Substitutions in an antibody Fv designed against a DUF4440 protein

The target was a DUF4440 domain-containing protein from Actinomycetes. Its modelled binding site centred on a largely nonpolar loop and the helix that follows it, with further contacts on a later loop and a strand.

Target sequence: MSPEAQILAGLDDMYDAFLAGDRARFDIHLDAAVTTWESGLPGLLDRARLDAMRDARSPGRPGGISRLQVDPQQVDVWGEHAVARYLLTVHPEQGEQERARVTDVLRRDGAGWRIVHHHAETRPGAWGEA

Starting Fv: VH: QVQLQQPGAELVKPGASVRLSCKASGYTFTSHSIYWVRQRPGQGLQSIGGINTRNGETNFNERFKTKATLTVDKSSSIAYLQLNSLTSEDSAVYYCTRNVKPDYPALLEYWGQGTLVTVSA VL: DIQMTQTTSSLSASLGDRVTISCRASQDVKLLLNWYQQKPDGTVKLLIYYADFLQSGVSSRFSGSGSGTDYSLTIKNLEQEDIATYFCQQVRSQPTTFGGGTKLEIK

Predicted complex (target, then binder):
Amino acid sequence: MSPEAQILAGLDDMYDAFLAGDRARFDIHLDAAVTTWESGLPGLLDRARLDAMRDARSPGRPGGISRLQVDPQQVDVWGEHAVARYLLTVHPEQGEQERARVTDVLRRDGAGWRIVHHHAETRPGAWGEA
Amino acid sequence: QVQLQQPGAELVKPGASVRLSCKASGYTFTSHSIYWVRQRPGQGLQSIGGINTRNGETNFNERFKTKATLTVDKSSSIAYLQLNSLTSEDSAVYYCTRNVKPDYPALLEYWGQGTLVTVSA
Amino acid sequence: DIQMTQTTSSLSASLGDRVTISCRASQDVKLLLNWYQQKPDGTVKLLIYYADFLQSGVSSRFSGSGSGTDYSLTIKNLEQEDIATYFCQQVRSQPTTFGGGTKLEIK
Repeated sequence: MSPEAQILAGLDDMYDAFLAGDRARFDIHLDAAVTTWESGLPGLLDRARLDAMRDARSPGRPGGISRLQVDPQQVDVWGEHAVARYLLTVHPEQGEQERARVTDVLRRDGAGWRIVHHHAETRPGAWGEA
Repeated sequence: QVQLQQPGAELVKPGASVRLSCKASGYTFTSHSIYWVRQRPGQGLQSIGGINTRNGETNFNERFKTKATLTVDKSSSIAYLQLNSLTSEDSAVYYCTRNVKPDYPALLEYWGQGTLVTVSA
Repeated sequence: DIQMTQTTSSLSASLGDRVTISCRASQDVKLLLNWYQQKPDGTVKLLIYYADFLQSGVSSRFSGSGSGTDYSLTIKNLEQEDIATYFCQQVRSQPTTFGGGTKLEIK
């Protein structure tokens, strides 16, 4: 399996873990010092804040979401480093879908690929559909 | 421009109910939760609760669980706070505010101007 | 509930001063601490989120600091428009709770 295919399979597993409310399985895909830029929040969230935010939410599966869809745009791999660019579509059980442009920076450790930085941006009225 | 429009004032009698509106504009209504915050005269801010505008799920401060009901009208982009069995203790300014994301902790980015509720015989 | 305490209810300072407003939580809030400005006309604005991130469109004269149970908001080069009441808020645990506020006046 190519590194690109391994990375895409990892993203699919990570988002499936999210839908299942399986934080331990989700976190296999994160570097211990992961950072994130989230749409609508200008600050660079570190792992401590990410953990605290997730601890502050209700435990278990997220409500109202039926599917998370990954549409890869481009995956580049340079040895043990990679960048994955994809569209993430959130399909709610009710209402309109929401779409984000996502850039994940990854590093391979001995067990697999881990996200070291996640950047997601959403816009009103879905990216590029109009 | 994100806007949360609230009526300026409501005068109500003790024992009655009132329904306060919060009209949202300038963004996709279902992409953000709405929270309600009370401020009694000369006092600080007190959270009432929030509503996920996508699926209607609510969370409440325990003190308000029987006093308040939160609803939304997605087609009109309006959030509602209904207050029941009003007493003079319920006289306050009631703010609606927009959370950053539906599932995030209550990070209240944008605030309405508030509705002054006066409970008077 | 996590109780938020702002022991200074009122603060008077001069234009150009640097002021610090304190906030204490009854338990560790893990940096999930926000600061809000309420102007005299009642309008409320988010200033700082998650202890030290500056909200978009907010002056860099404002900064946040702290960890655990103890947090601070600092305003540098105090200006007339900074006359307001400042509230901290924890979002670590539901229900979210606010401090009692610190009213800033300029003499």

Every structure and effect on binding described here was a computed estimate, presumably reasonable but never measured. Antibody residues are marked heavy or light and numbered sequentially along each chain. Each round was compared with the parent sequence, the best design up to that point.

Round 1. Heavy L107I, in CDR-H3, was predicted to be helpful and entered the parent sequence. Both leucine and isoleucine only grazed target L41, so the substitution kept a nonpolar side chain beside the loop while moving its branch point. Elsewhere, heavy R54 lost contact with target P92, and light Y50 with target L45. These contacts did not explain the gain.

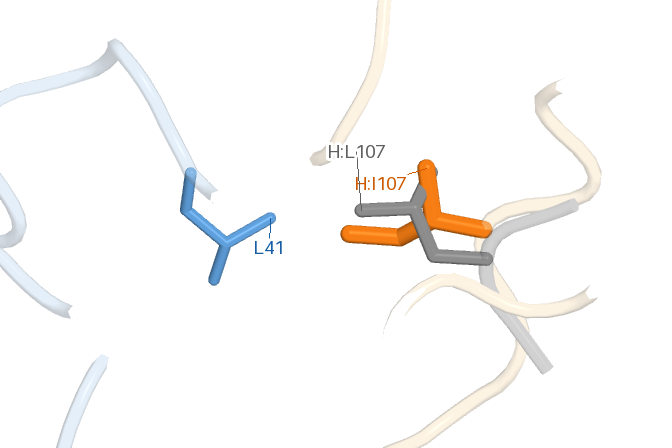
Heavy L107I beside target L41, with the old side chain in gray, the new one in orange and the target in blue. Dashes in these pictures mark polar contacts in a single prediction; the description keeps to bonds found in a majority of the models.

Round 2. The CDR-H3 substitution heavy Y104E was predicted to be harmful and was not kept. Tyrosine had lain against target L41 and M53, whereas glutamate met target R57 and formed a salt bridge with it. Other contacts appeared, including a salt bridge from heavy K101 to target E38. The new charge pairs apparently could not replace an aromatic ring covering nonpolar side chains.

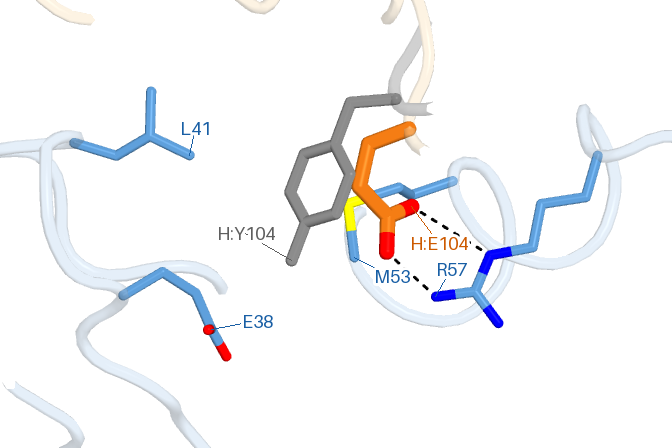
Heavy Y104E with target E38, L41, M53 and R57.

Round 3. Heavy H32Y in CDR-H1 and heavy V100F in CDR-H3 were together predicted to be harmful, and the parent sequence stood. Neither residue at heavy 32 touched the target steadily. Phenylalanine kept the valine's contact with target L41 and added G40, but neighbouring heavy K101 lost its hydrogen bond to the backbone of target S39. The larger ring may have displaced CDR-H3, although neither substitution was tested alone.

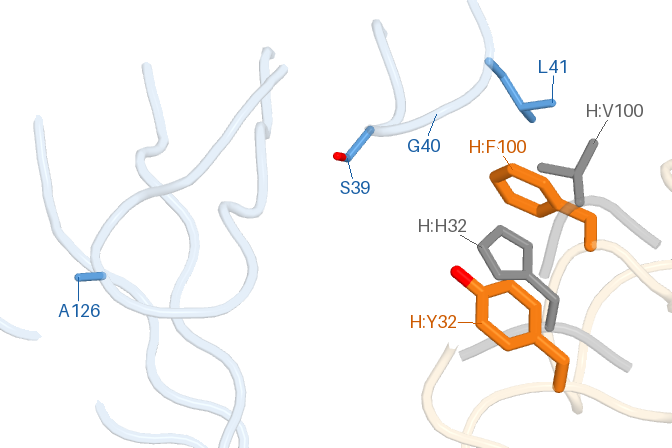
Heavy V100F and heavy H32Y with target S39, G40, L41 and A126.

Round 4. Pairing light Y49I in the framework with light F53Q in CDR-L2 was predicted to be harmful, so both were dropped. Light Y49 had rested on target L41 and P42 and hydrogen-bonded to the G43 backbone. Isoleucine, shorter and lacking a hydroxyl, retained only P42. Light F53 had covered target G43, L44, L45 and R49, while glutamine touched G43 and hydrogen-bonded to the L44 backbone. Light Y50 also traded target M53 for L45. Thinner coverage of the loop was a plausible cause, but it could not be assigned to either substitution.

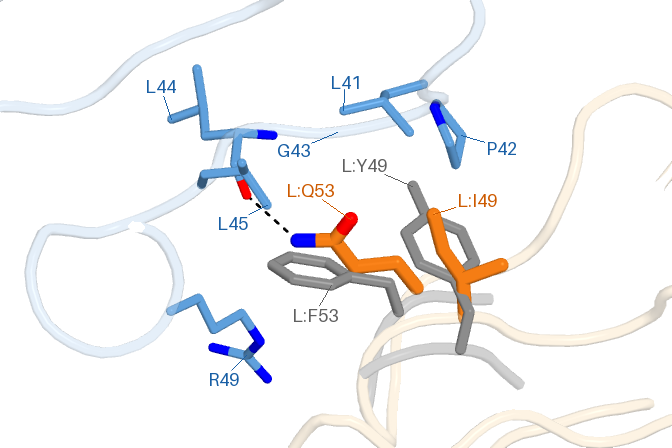
Light Y49I and light F53Q with target L41 through L45 and R49.

Round 5. Light F53I was predicted to be harmless, with no clear benefit, and the parent sequence was retained. Isoleucine only brushed target G43, L44, L45 and R49, which the ring had covered, and light Y50 shifted its side-chain contact from target R49 to L45. The ring's broad contact therefore seemed dispensable when a nonpolar side chain replaced it.

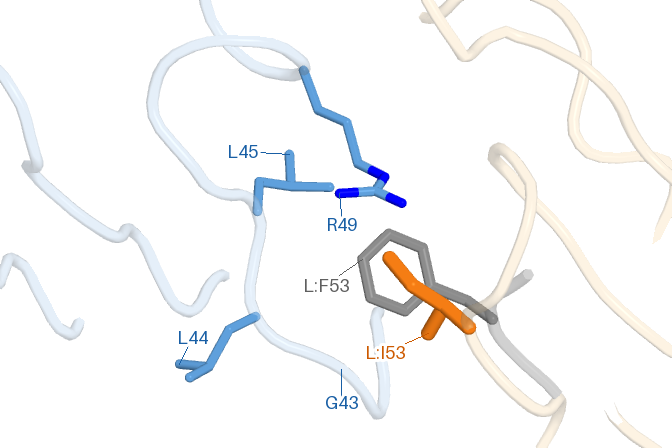
Light F53I with target G43, L44, L45 and R49.

Round 6. In CDR-L1, light L31I was predicted to be very harmful and was discarded. Both isomers touched target R49, but the backbone of light Y50 lost its hydrogen bond to that arginine. New contacts from heavy S31 to target E98 and heavy R54 to target P92 did not compensate. Branching closer to the backbone may have disturbed the seating of target R49 against the light chain.

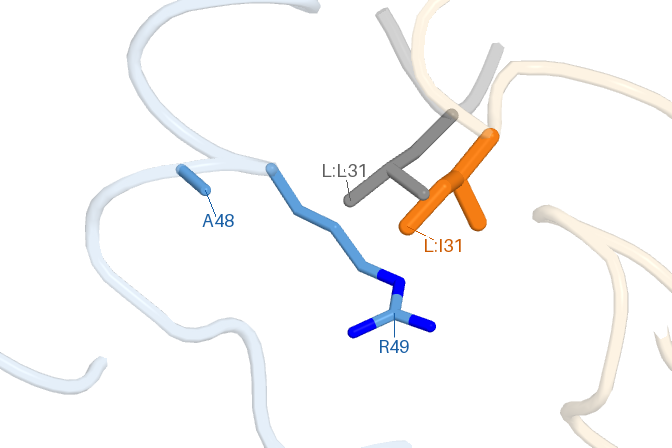
Light L31I with target A48 and R49.

Round 7. The CDR-L2 pair light Y50E and light F53N was predicted to be very harmful and was not carried forward. In the parent sequence, light Y50 lay against target R49 and M53, and light F53 spanned the loop and R49. The variant could not be placed reliably on the target, leaving its contacts unknown. Replacing both rings with polar groups probably removed too much nonpolar surface.

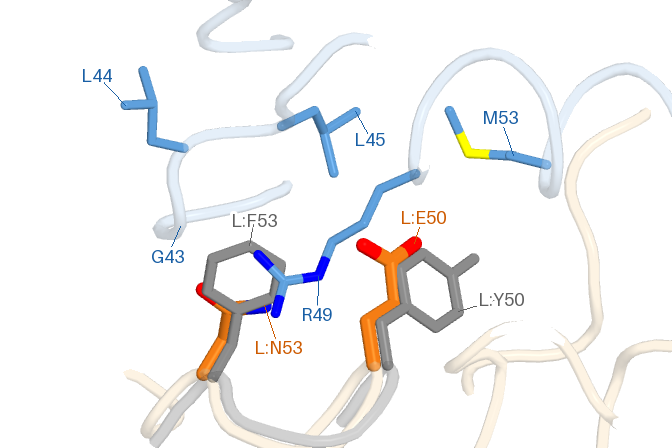
Light Y50E and light F53N with target G43, L44, L45, R49 and M53.

Round 8. Heavy K101D, a charge reversal in CDR-H3, was predicted to be harmful, and lysine stayed. It had donated a hydrogen bond to the backbone of target S39, whereas aspartate made no lasting contact, although heavy V100 gained one with target G40. The short carboxylate could not serve as a donor and may also have been repelled by target E38.

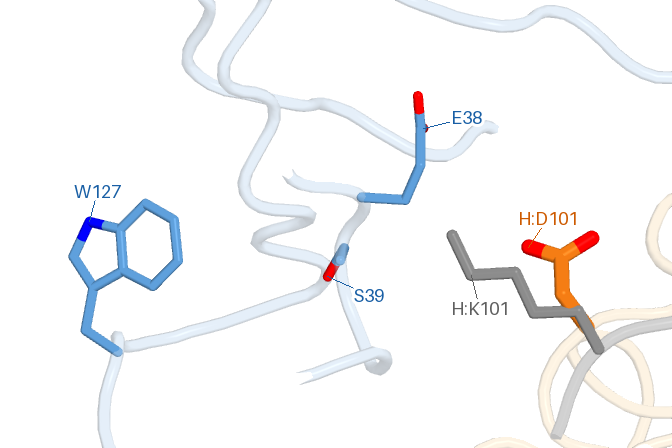
Heavy K101D with target E38, S39 and W127.

Round 9. Light D52S in CDR-L2 was predicted to be harmless but about neutral, so it was not adopted. The aspartate's salt bridge with target R49 became a hydrogen bond from serine. This suggested that a small polar partner for the arginine could suffice without a negative charge.

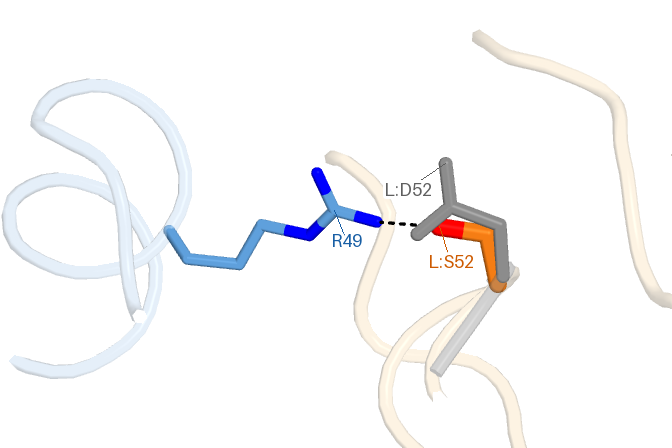
Light D52S with target R49.

Round 10. Combined, heavy S31N in CDR-H1 and light L32V in CDR-L1 were predicted to be very harmful, and neither was kept. Heavy S31 had made no consistent contact, while light L32 had sat against A52 and M53 on the target helix. The variant's binding geometry was too uncertain to interpret. Valine may have been too short to reach the helix, but an effect of the asparagine could not be excluded.

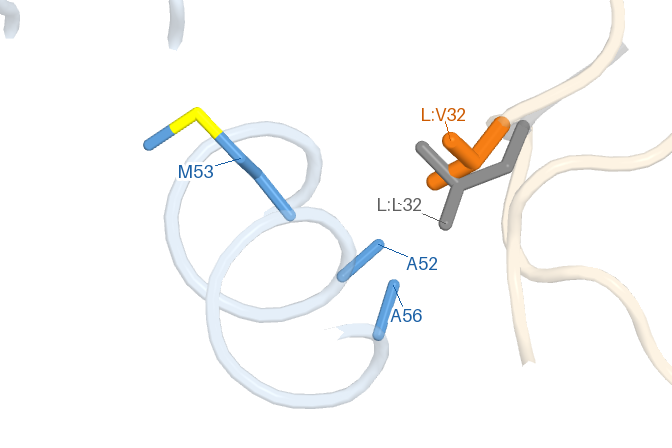
Light L32V with target A52, M53 and A56.

Round 11. Heavy P105K in CDR-H3, made with light D52Q, was predicted to be very harmful and left the parent sequence unchanged. The proline had fitted against target M53 and A56, and the aspartate had paired with target R49. No dependable arrangement of the new complex emerged. A flexible, charged lysine may have suited the nonpolar helix face poorly, though the glutamine could also have contributed.

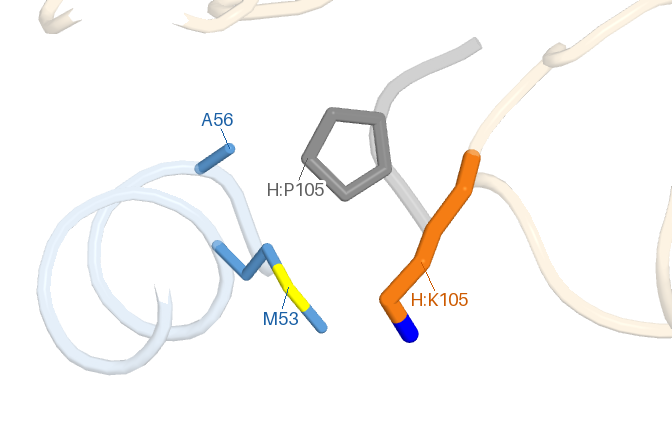
Heavy P105K with target M53 and A56.

Round 12. Heavy N55L in CDR-H2 and heavy P102L in CDR-H3 were jointly predicted to be helpful, and both joined the parent sequence. Heavy L55 reached target G63, where asparagine had made no steady contact. Heavy 102 had no stable contact before or after. The added nonpolar contact may have helped, as might a change in CDR-H3 flexibility on losing proline, and the two were not separated.

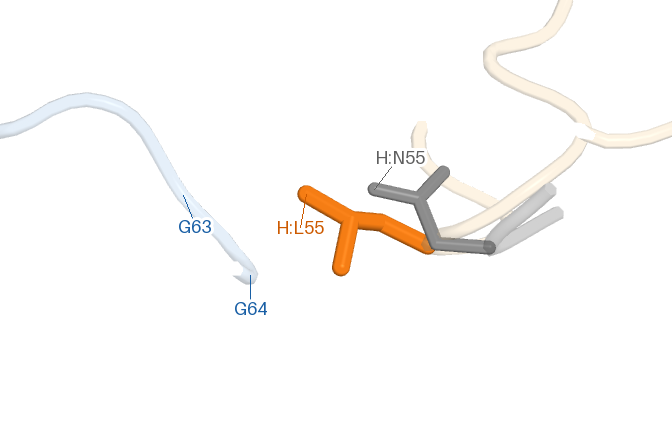
Heavy N55L with target G63 and G64.

Round 13. Heavy Y104E, repeated in the new parent sequence, was again predicted to be harmful and was rejected. Here tyrosine had hydrogen-bonded to target E38 besides covering L41 and M53. Glutamate instead made hydrogen bonds with target R57 and S58. Heavy K101 lost its bond to target S39 and approached the like-charged R57, while heavy P105 lost target A56 and light L32 lost target M53. Polar contacts again seemed a poor exchange for the ring.

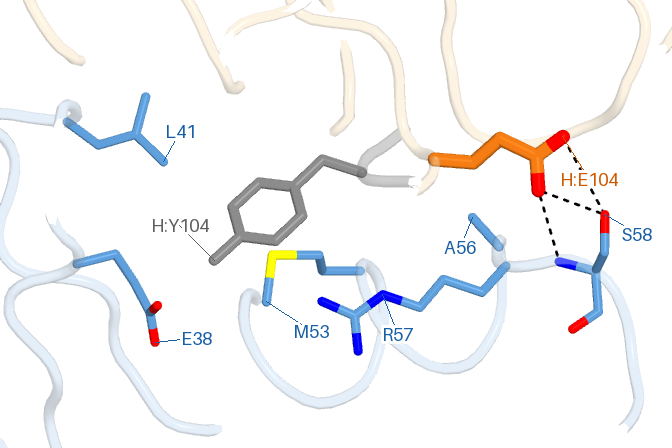
Heavy Y104E with target E38, L41, M53, A56, R57 and S58.

Round 14. Light F53L was predicted to be harmless, making little difference, and phenylalanine was retained. Like isoleucine, leucine only skimmed target G43, L44, L45 and R49, supporting the inference that this position did not need the ring's fuller contact.

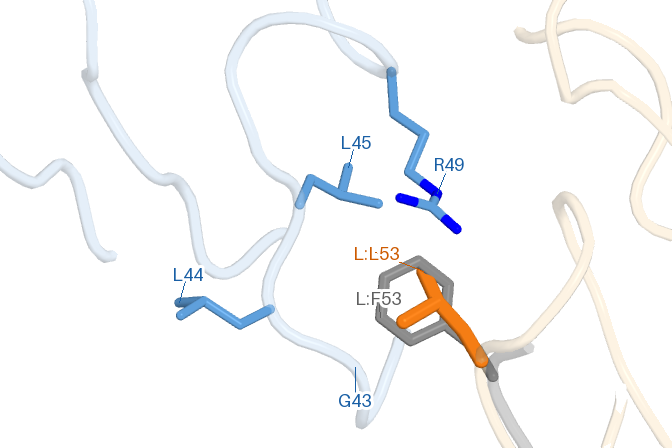
Light F53L with target G43, L44, L45 and R49.

The best design came from round 12 and carried heavy N55L, P102L and L107I. It was predicted to bind better than the starting Fv, and its interface was modelled with moderate confidence.

Final Fv: VH: QVQLQQPGAELVKPGASVRLSCKASGYTFTSHSIYWVRQRPGQGLQSIGGINTRLGETNFNERFKTKATLTVDKSSSIAYLQLNSLTSEDSAVYYCTRNVKLDYPAILEYWGQGTLVTVSA VL: DIQMTQTTSSLSASLGDRVTISCRASQDVKLLLNWYQQKPDGTVKLLIYYADFLQSGVSSRFSGSGSGTDYSLTIKNLEQEDIATYFCQQVRSQPTTFGGGTKLEIK

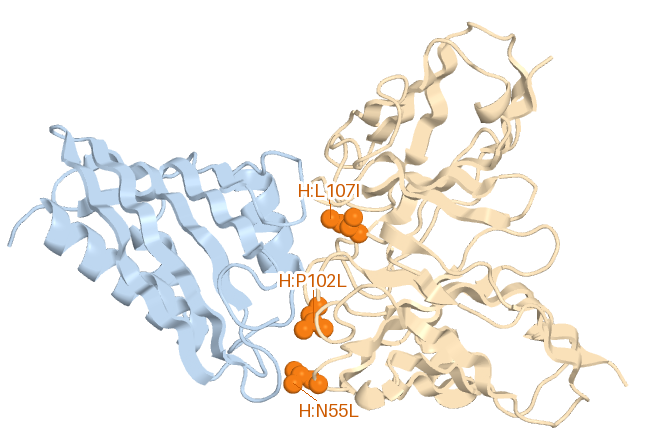
The final complex, with the target in pale blue, the Fv in pale orange and the substituted side chains as orange spheres.

Overall, the predictions favored nonpolar cover over target L41 and the helix face at A52, M53 and A56. Tyrosine at heavy 104 had the most direct support, while heavy V100, heavy P105, light L32, light Y49 and light Y50 were supported only by paired substitutions. The predictions also favored lysine at heavy 101 for the target S39 backbone, isoleucine at heavy 107, and leucines at heavy 55 and 102 taken together. Around target R49, they preferred leucine at light 31 and accepted aspartate or serine at light 52 and phenylalanine, isoleucine or leucine at light 53. They argued against acidic residues at heavy 101 or 104, isoleucine at light 31, and replacing light F53 with a polar residue while also removing a neighbouring tyrosine.